# Minibinder design against the Spirosoma validum DUF4142 domain-containing protein

Target, the DUF4142 domain-containing protein from Spirosoma validum: MTVSLFSQSDTTQFNSFSQYLMLEVAKEGMMQLEVSKVALQKATNPEVRELAQAEVEEQTGLLAKLKEIADAKGITLPASPDPETQAMVTKLQGMSGGSLDKMYVSESGVKGHEKLDKVMSTVESTASDASLKGVARAAHPLVKTHLTVAKQIVNKL

Starting binder: MNEEFRKSLKELKENSKEMKKEFKENPDDEFYRKQIKLIIYLGKLIKKYFEPNGMDISEVEEIIEEMEELLQ

The two are predicted to dock like this:
Amino acid sequence: MTVSLFSQSDTTQFNSFSQYLMLEVAKEGMMQLEVSKVALQKATNPEVRELAQAEVEEQTGLLAKLKEIADAKGITLPASPDPETQAMVTKLQGMSGGSLDKMYVSESGVKGHEKLDKVMSTVESTASDASLKGVARAAHPLVKTHLTVAKQIVNKL
Amino acid sequence: MNEEFRKSLKELKENSKEMKKEFKENPDDEFYRKQIKLIIYLGKLIKKYFEPNGMDISEVEEIIEEMEELLQ
């Protein structure tokens, strides 16, 4: 019984803080992916569309790598966007033109990448899992570049 | 503006060098392939926003060409 309980424990997984950080990255990635799909469906501004395609590549790649890590550790990532993301998608779907462009770039391009910048810095400095730190180290520089580009776009919208 | 370009260019250069290495060592890993595509998209946006401001974007163009060649 006692040996069975320890063998069912996640002591071979990364700690709960690393798991929390991974879930935060995944949650943000799902948000950005869903809102980028709306932008690709509705936006006509070529630069907004190009940013949305960049976000799709960024978040699809990141989510796939996080799923790989989670599967190896026996961790379940969220299967669907949270209610806050669903509300944002609904709001964007009701918008068009410049207001759609501004909200999309501001929320996903700027605010979303500001959050990723902070979370990835925390992963790199504090996470115990080498795979998770490796993903953050690889992805983080382009998160910063993406943020800089998004700020330029939103300032001209 | 010049600071934003310099920062963006520095980050793009450093990451493209690392992603080229990782992609060549791990050609079946979709993560690195998508990072290469991301570099291309962001590089093209950097060109659009900084070239009209008189910035020399020749290094950005070289990075884009190299990354596109890797995906062929």

Binding was never measured; every structure and outcome here was a computed prediction.

## Glutamine in place of Ile39 and methionine in place of Leu45

With glutamine in place of Ile39 and methionine in place of Leu45, both in the binder's second helix, predicted binding was stronger than for the starting design. Ile39 had touched only target Leu142, whereas glutamine also reached target Thr145 and hydrogen-bonded to it. Methionine kept leucine's contacts with target Glu47's neighbors Glu50 and Leu51, but left Glu47, Val149 and Ile153. The pose shifted, and this comparison alone could not divide the credit. The candidate became the incumbent, carrying both changes forward.

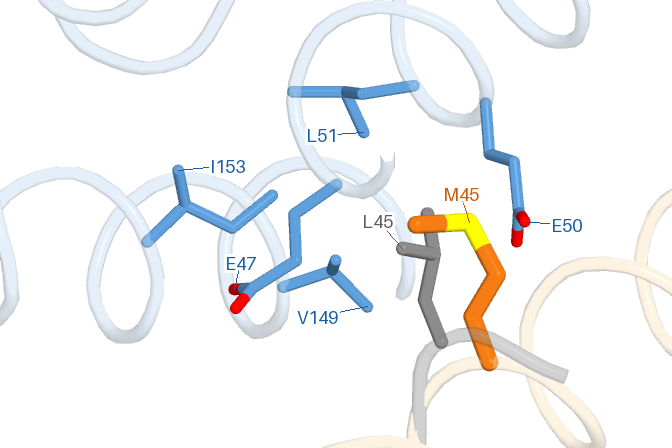
Methionine (orange) in place of binder Leu45 (gray), with target Glu47, Glu50, Leu51, Val149 and Ile153 in blue. Throughout, dashed lines are the polar contacts of just the one model drawn; a bond that most other predictions lack is treated as absent in the text.

## Methionine in place of Gln39

Methionine in place of binder Gln39 was predicted to be a neutral change. It gave up the hydrogen bond to target Thr145, but still lay against Leu142 and Thr145 and now reached Pro141. The extra nonpolar contact may have offset the lost bond. The incumbent kept glutamine.

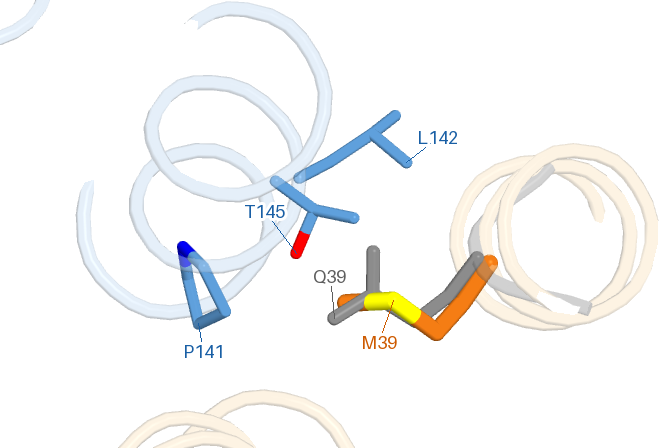
Methionine in place of binder Gln39, with target Pro141, Leu142 and Thr145.

## Leucine in place of Gln35

Leucine in place of binder Gln35 made no clear difference to modelled binding. Glutamine had rested on target Ala138, and leucine covered both Ala138 and Ala139. A nonpolar side chain suits alanines, but the wider contact brought no evident gain, and Gln35 stayed.

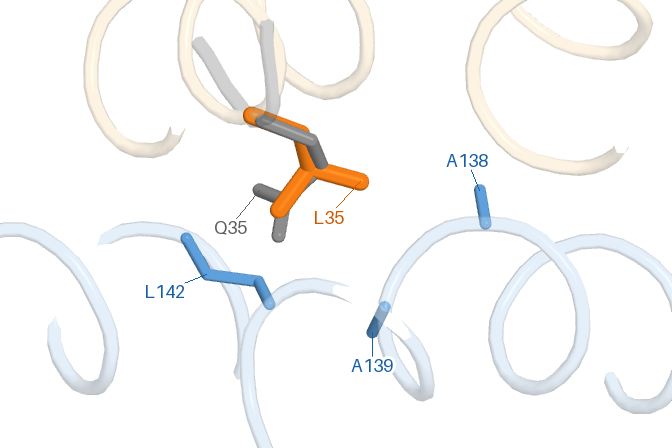
Leucine in place of binder Gln35, with target Ala138, Ala139 and Leu142.

## Isoleucine in place of Gln39

In silico, affinity declined relative to the incumbent with isoleucine back in place of binder Gln39. The side chain touched only target Leu142, the hydrogen bond to Thr145 disappeared, and the pose shifted. Because binder Met45 remained, this reversal isolated a benefit of glutamine, probably its reach to target Thr145, which methionine at position 39 had shared. Gln39 was retained.

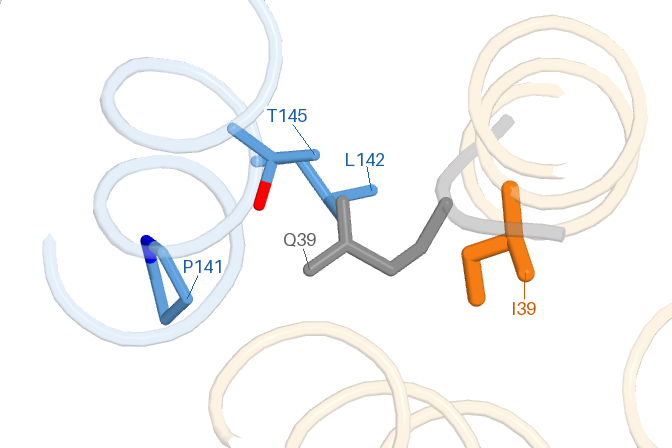
Isoleucine in place of binder Gln39, with target Pro141, Leu142 and Thr145.

## Threonine in place of Phe31

Threonine in place of Phe31, early in the binder's second helix, was a large predicted impairment. The phenyl ring had lain across target Gly61, Leu62, Lys65 and Val135, while threonine reached only Lys65. A glycine leaves room on a helix surface for a flat ring, and the short, polar threonine probably could not fill it. The change was dropped.

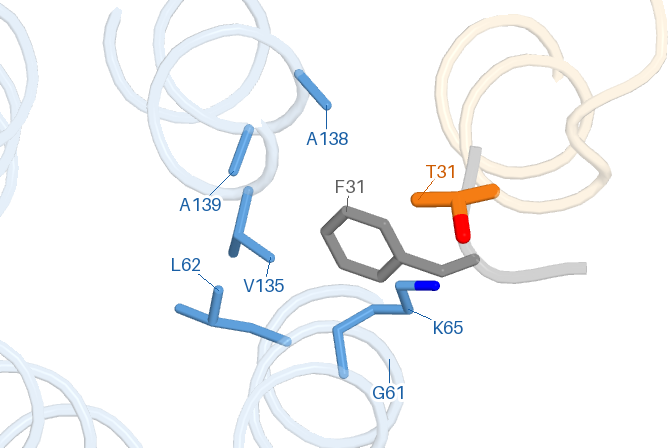
Threonine in place of binder Phe31, with target Gly61, Leu62, Lys65 and Val135.

## Asparagine in place of Leu38

With asparagine in place of binder Leu38, computed binding was about the same as for the incumbent. From the middle of the second helix, leucine had met target Glu57, Glu58 and Leu142, and asparagine kept the last two. This partly charged, partly nonpolar patch seemed to tolerate either kind of side chain. Leu38 stayed.

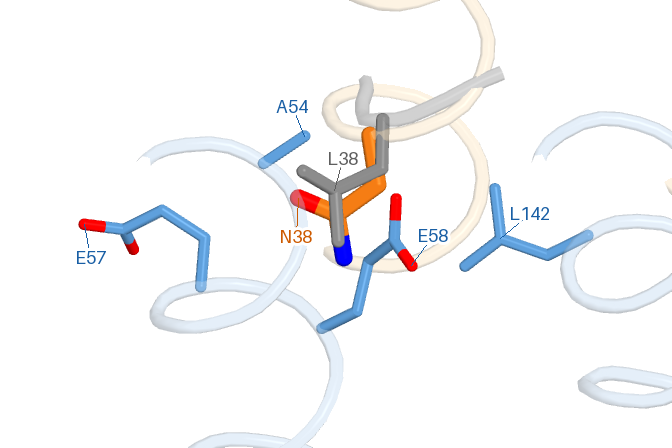
Asparagine in place of binder Leu38, with target Ala54, Glu57, Glu58 and Leu142.

## Aspartate in place of Tyr32

Aspartate in place of binder Tyr32 was, by prediction, probably a neutral change. Tyrosine had covered target Gly134 and Ala138, whereas aspartate only grazed Ala138. This ring therefore appeared to matter much less than that of its binder neighbor Phe31. The incumbent was unchanged.

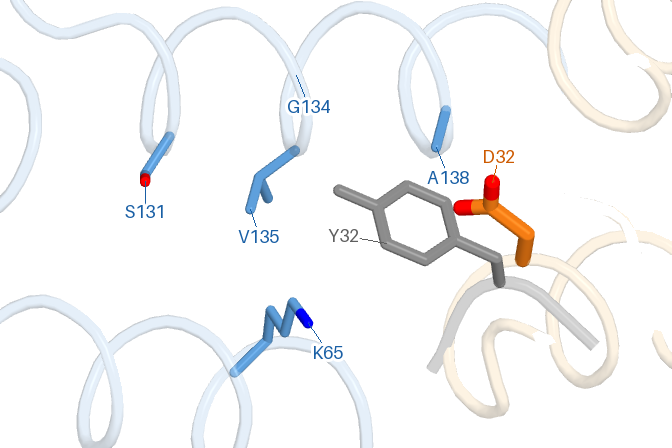
Aspartate in place of binder Tyr32, with target Gly134, Val135 and Ala138.

## Histidine in place of Leu42

Histidine in place of binder Leu42 left expected binding much as it was. Leucine had sat against target Leu142, Thr145 and His146. Histidine exchanged the Leu142 contact for Val149 and hydrogen-bonded to target Glu58 and His146. Those bonds may only have repaid the cost of taking a polar ring out of water. Leu42 was kept.

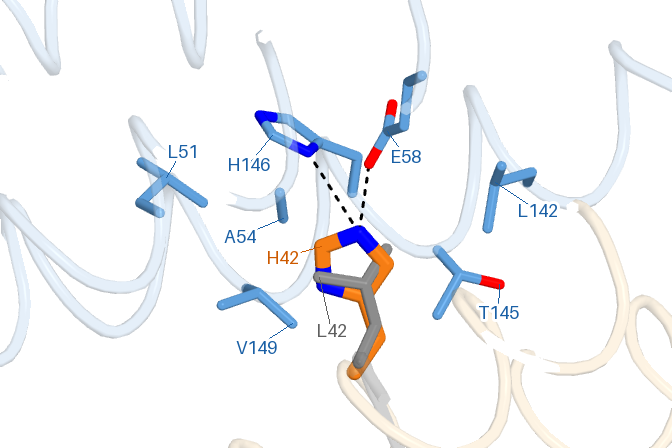
Histidine in place of binder Leu42, with target Glu58, Leu142, Thr145, His146 and Val149.

## Leucine in place of Met19

In silico, affinity improved over the incumbent with leucine in place of Met19, in the binder's first helix. Methionine had touched target Pro141 and Leu142; leucine settled on Ala138 and Pro141, where its less flexible side chain may have fitted at lower cost.

Along the same helix, binder Glu11 gained a hydrogen bond to target Thr148, and binder Asn15 met target Pro141 and Lys144, while binder Glu4 and Phe5 lost contacts. Similar shifts had accompanied the neutral histidine change, so they did not explain the gain alone. This candidate became the incumbent.

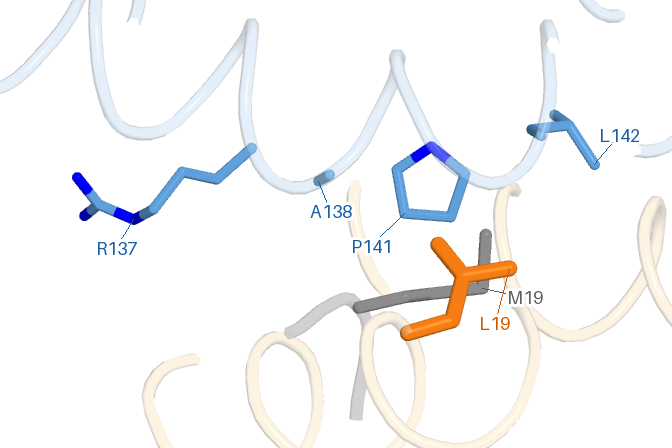
Leucine in place of binder Met19, with target Arg137, Ala138, Pro141 and Leu142.

## Isoleucine in place of Leu38

Isoleucine in place of binder Leu38 was a probable wash in the prediction. In the new incumbent, leucine touched target Ala54, Glu57, Glu58 and Leu142, and its isomer kept all but Ala54. As with asparagine, the position seemed tolerant of a modest loss of contact. Leu38 remained.

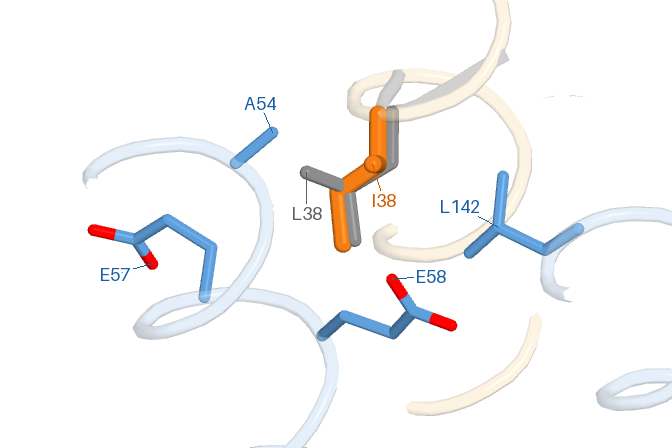
Isoleucine in place of binder Leu38, with target Ala54, Glu57, Glu58 and Leu142.

## Methionine in place of Gln35

With methionine in place of binder Gln35, predicted binding was weaker than for the incumbent. Glutamine by now hydrogen-bonded to the backbone of target Ala138; methionine, which lacks a side-chain donor, lay against Glu58 and Leu142 instead. Binder Glu11 and Asn15 also lost their hydrogen bonds to target Thr148 and Thr145, and binder Glu18 left target Pro141.

Leucine at position 35 had been tolerated on the earlier incumbent while staying on target Ala138, so leaving that residue may have mattered more than losing polarity. The change was not kept.

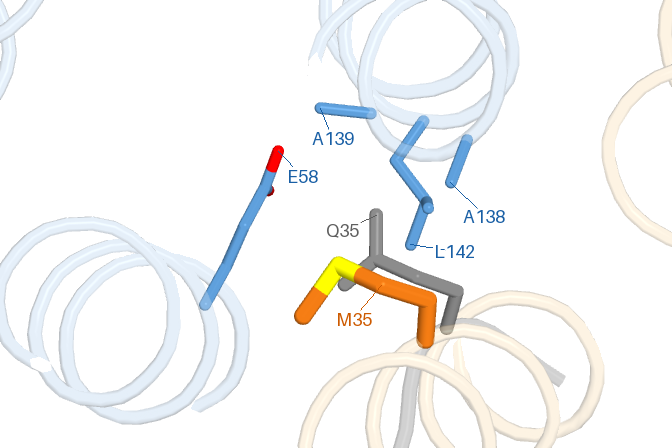
Methionine in place of binder Gln35, with target Glu58, Ala138, Ala139 and Leu142.

## Arginine in place of Ser8 and isoleucine in place of Leu38

Arginine in place of binder Ser8, together with isoleucine in place of Leu38, gave what was predicted to be a worse binder. Serine, in the first helix, had only brushed target Thr148 and Gln152, while arginine leaned on Thr148. Isoleucine again lost target Ala54. Since isoleucine alone had been neutral, arginine or the combination was the likely cause, though the contacts did not show why. Neither change was carried forward.

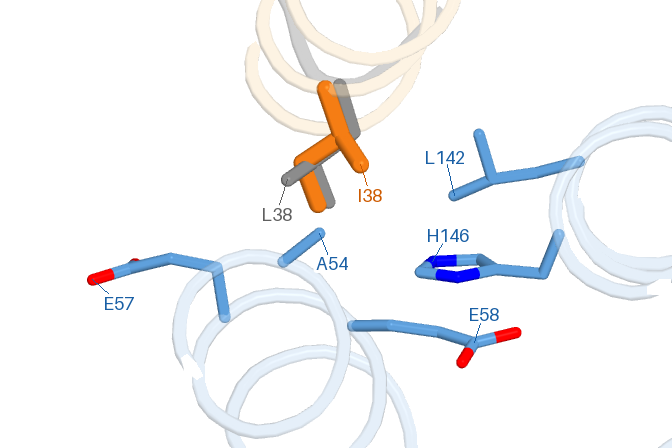
Isoleucine in place of binder Leu38, with target Ala54, Glu57, Glu58, Leu142 and His146.

## Aspartate in place of Tyr49

Aspartate in place of Tyr49, late in the binder's second helix, made no appreciable difference to computed binding. Tyrosine had lain against target Gln152 and Lys156. Aspartate formed a salt bridge with Lys156 but sat near target Glu47, so repulsion and the lost ring contact may have cancelled the attraction. Tyr49 stayed.

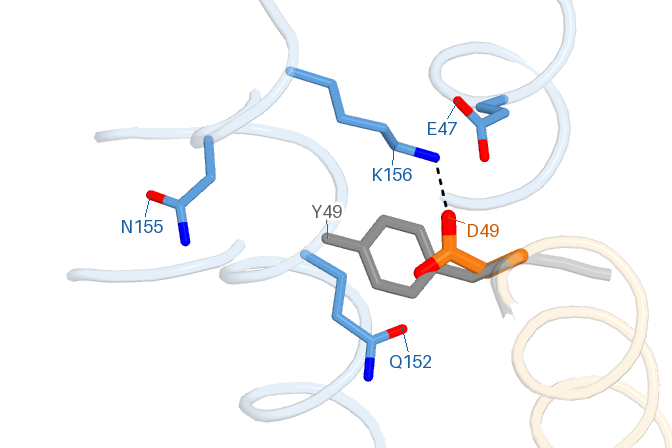
Aspartate in place of binder Tyr49, with target Glu47, Gln152 and Lys156.

## Tyrosine in place of Phe31

In silico, affinity fell far below the incumbent's with tyrosine in place of binder Phe31. The ring still met target Gly61, Leu62, Lys65 and Val135, so its own contacts did not explain the drop. The added hydroxyl may have been hard to accommodate in a snug, largely nonpolar site. Farther away, binder Glu11 and Asn15 lost their hydrogen bonds, and binder Glu18 left target Pro141. Phe31 was retained.

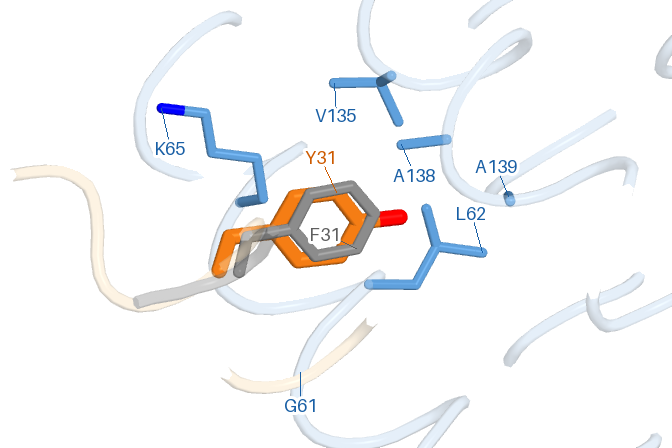
Tyrosine in place of binder Phe31, with target Gly61, Leu62, Lys65 and Val135.

## Phenylalanine in place of Leu19

Phenylalanine in place of binder Leu19 was a severe predicted impairment. Leucine had spanned target Ala138 and Pro141, but the ring touched only Ala138, and the same interactions of binder Glu11, Asn15 and Glu18 were lost again. The ring was probably too bulky for the first helix to sit as before. The incumbent kept Leu19.

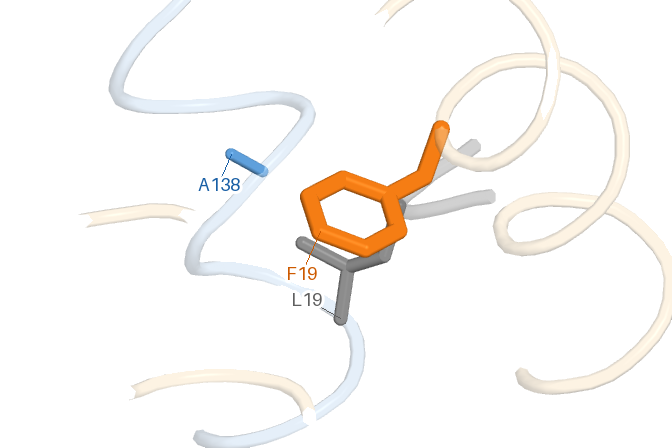
Phenylalanine in place of binder Leu19, with target Ala138 and the old binder laid onto the new pose.

## Alanine in place of Glu22

With alanine in place of binder Glu22, modelled binding was about the same as for the incumbent. Alanine still touched target Arg137 and Ala138 from the first helix, but could not keep the salt bridge to Arg137. Binder Glu25 paired with that arginine instead, which may have compensated. Glu22 stayed.

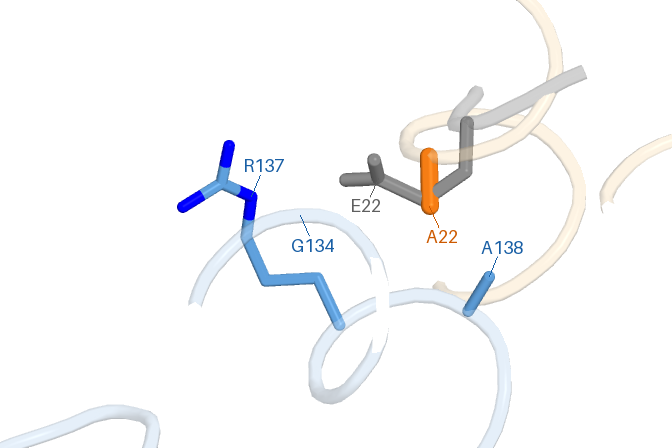
Alanine in place of binder Glu22, with target Gly134, Arg137 and Ala138.

## Leucine in place of Tyr49

Leucine in place of binder Tyr49 was predicted to be another neutral change. It kept contact with target Lys156 and traded Gln152 for the nonpolar Ile153. Aromatic, acidic and aliphatic side chains had all fared alike here, suggesting a permissive position. The change was not adopted.

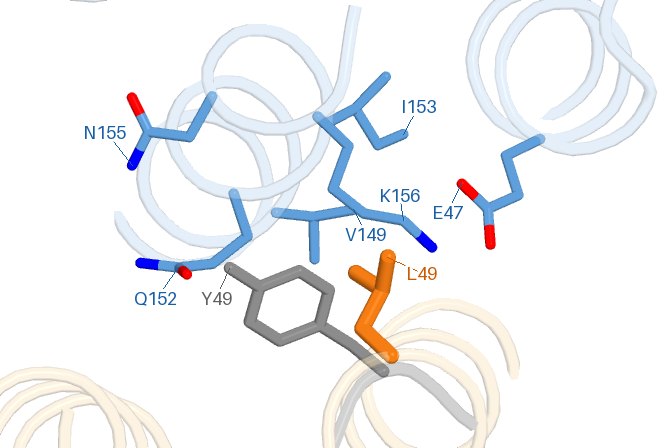
Leucine in place of binder Tyr49, with target Gln152, Ile153 and Lys156.

## The final design

The best design was the candidate that added leucine in place of Met19 to glutamine in place of Ile39 and methionine in place of Leu45. It was predicted to bind far better than the starting design, and its interface was modelled with confidence.

Final binder: MNEEFRKSLKELKENSKELKKEFKENPDDEFYRKQIKLQIYLGKMIKKYFEPNGMDISEVEEIIEEMEELLQ

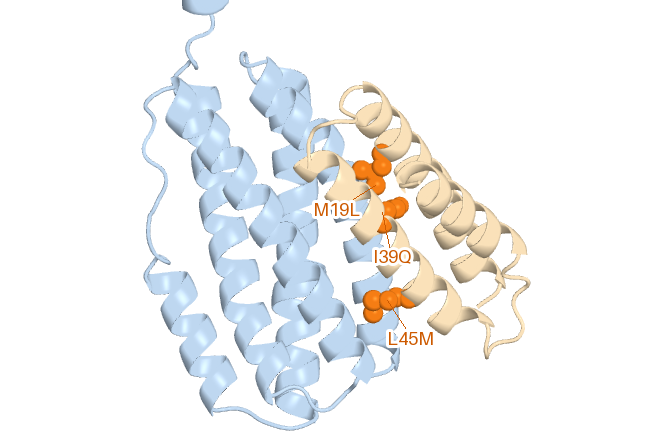
The final complex, with the target in pale blue, the binder in pale orange and the side chains that differ from the start as orange spheres.

## What the predictions favored

The predictions were most sensitive to two nonpolar binder residues: phenylalanine at 31, against target Gly61, Leu62, Lys65 and Val135, and leucine at 19, against target Ala138 and Pro141. At binder position 39 they favored a side chain long enough to reach target Thr145, either glutamine or methionine. At 35 they favored one that stayed on target Ala138, as glutamine and leucine did.

Around these, binder Leu38, Leu42 and Met45 supplied nonpolar contact, and binder Glu11 and Asn15 hydrogen-bonded to target Thr148 and Thr145. Binder positions 22, 32, 38, 42 and 49 tolerated the single changes tried, and new hydrogen bonds or salt bridges there brought no predicted gain.

Above all, the predictions argued against threonine or tyrosine at binder position 31 and phenylalanine at 19. They also disfavored isoleucine at 39, methionine at 35, and arginine at 8, at least alongside isoleucine at 38.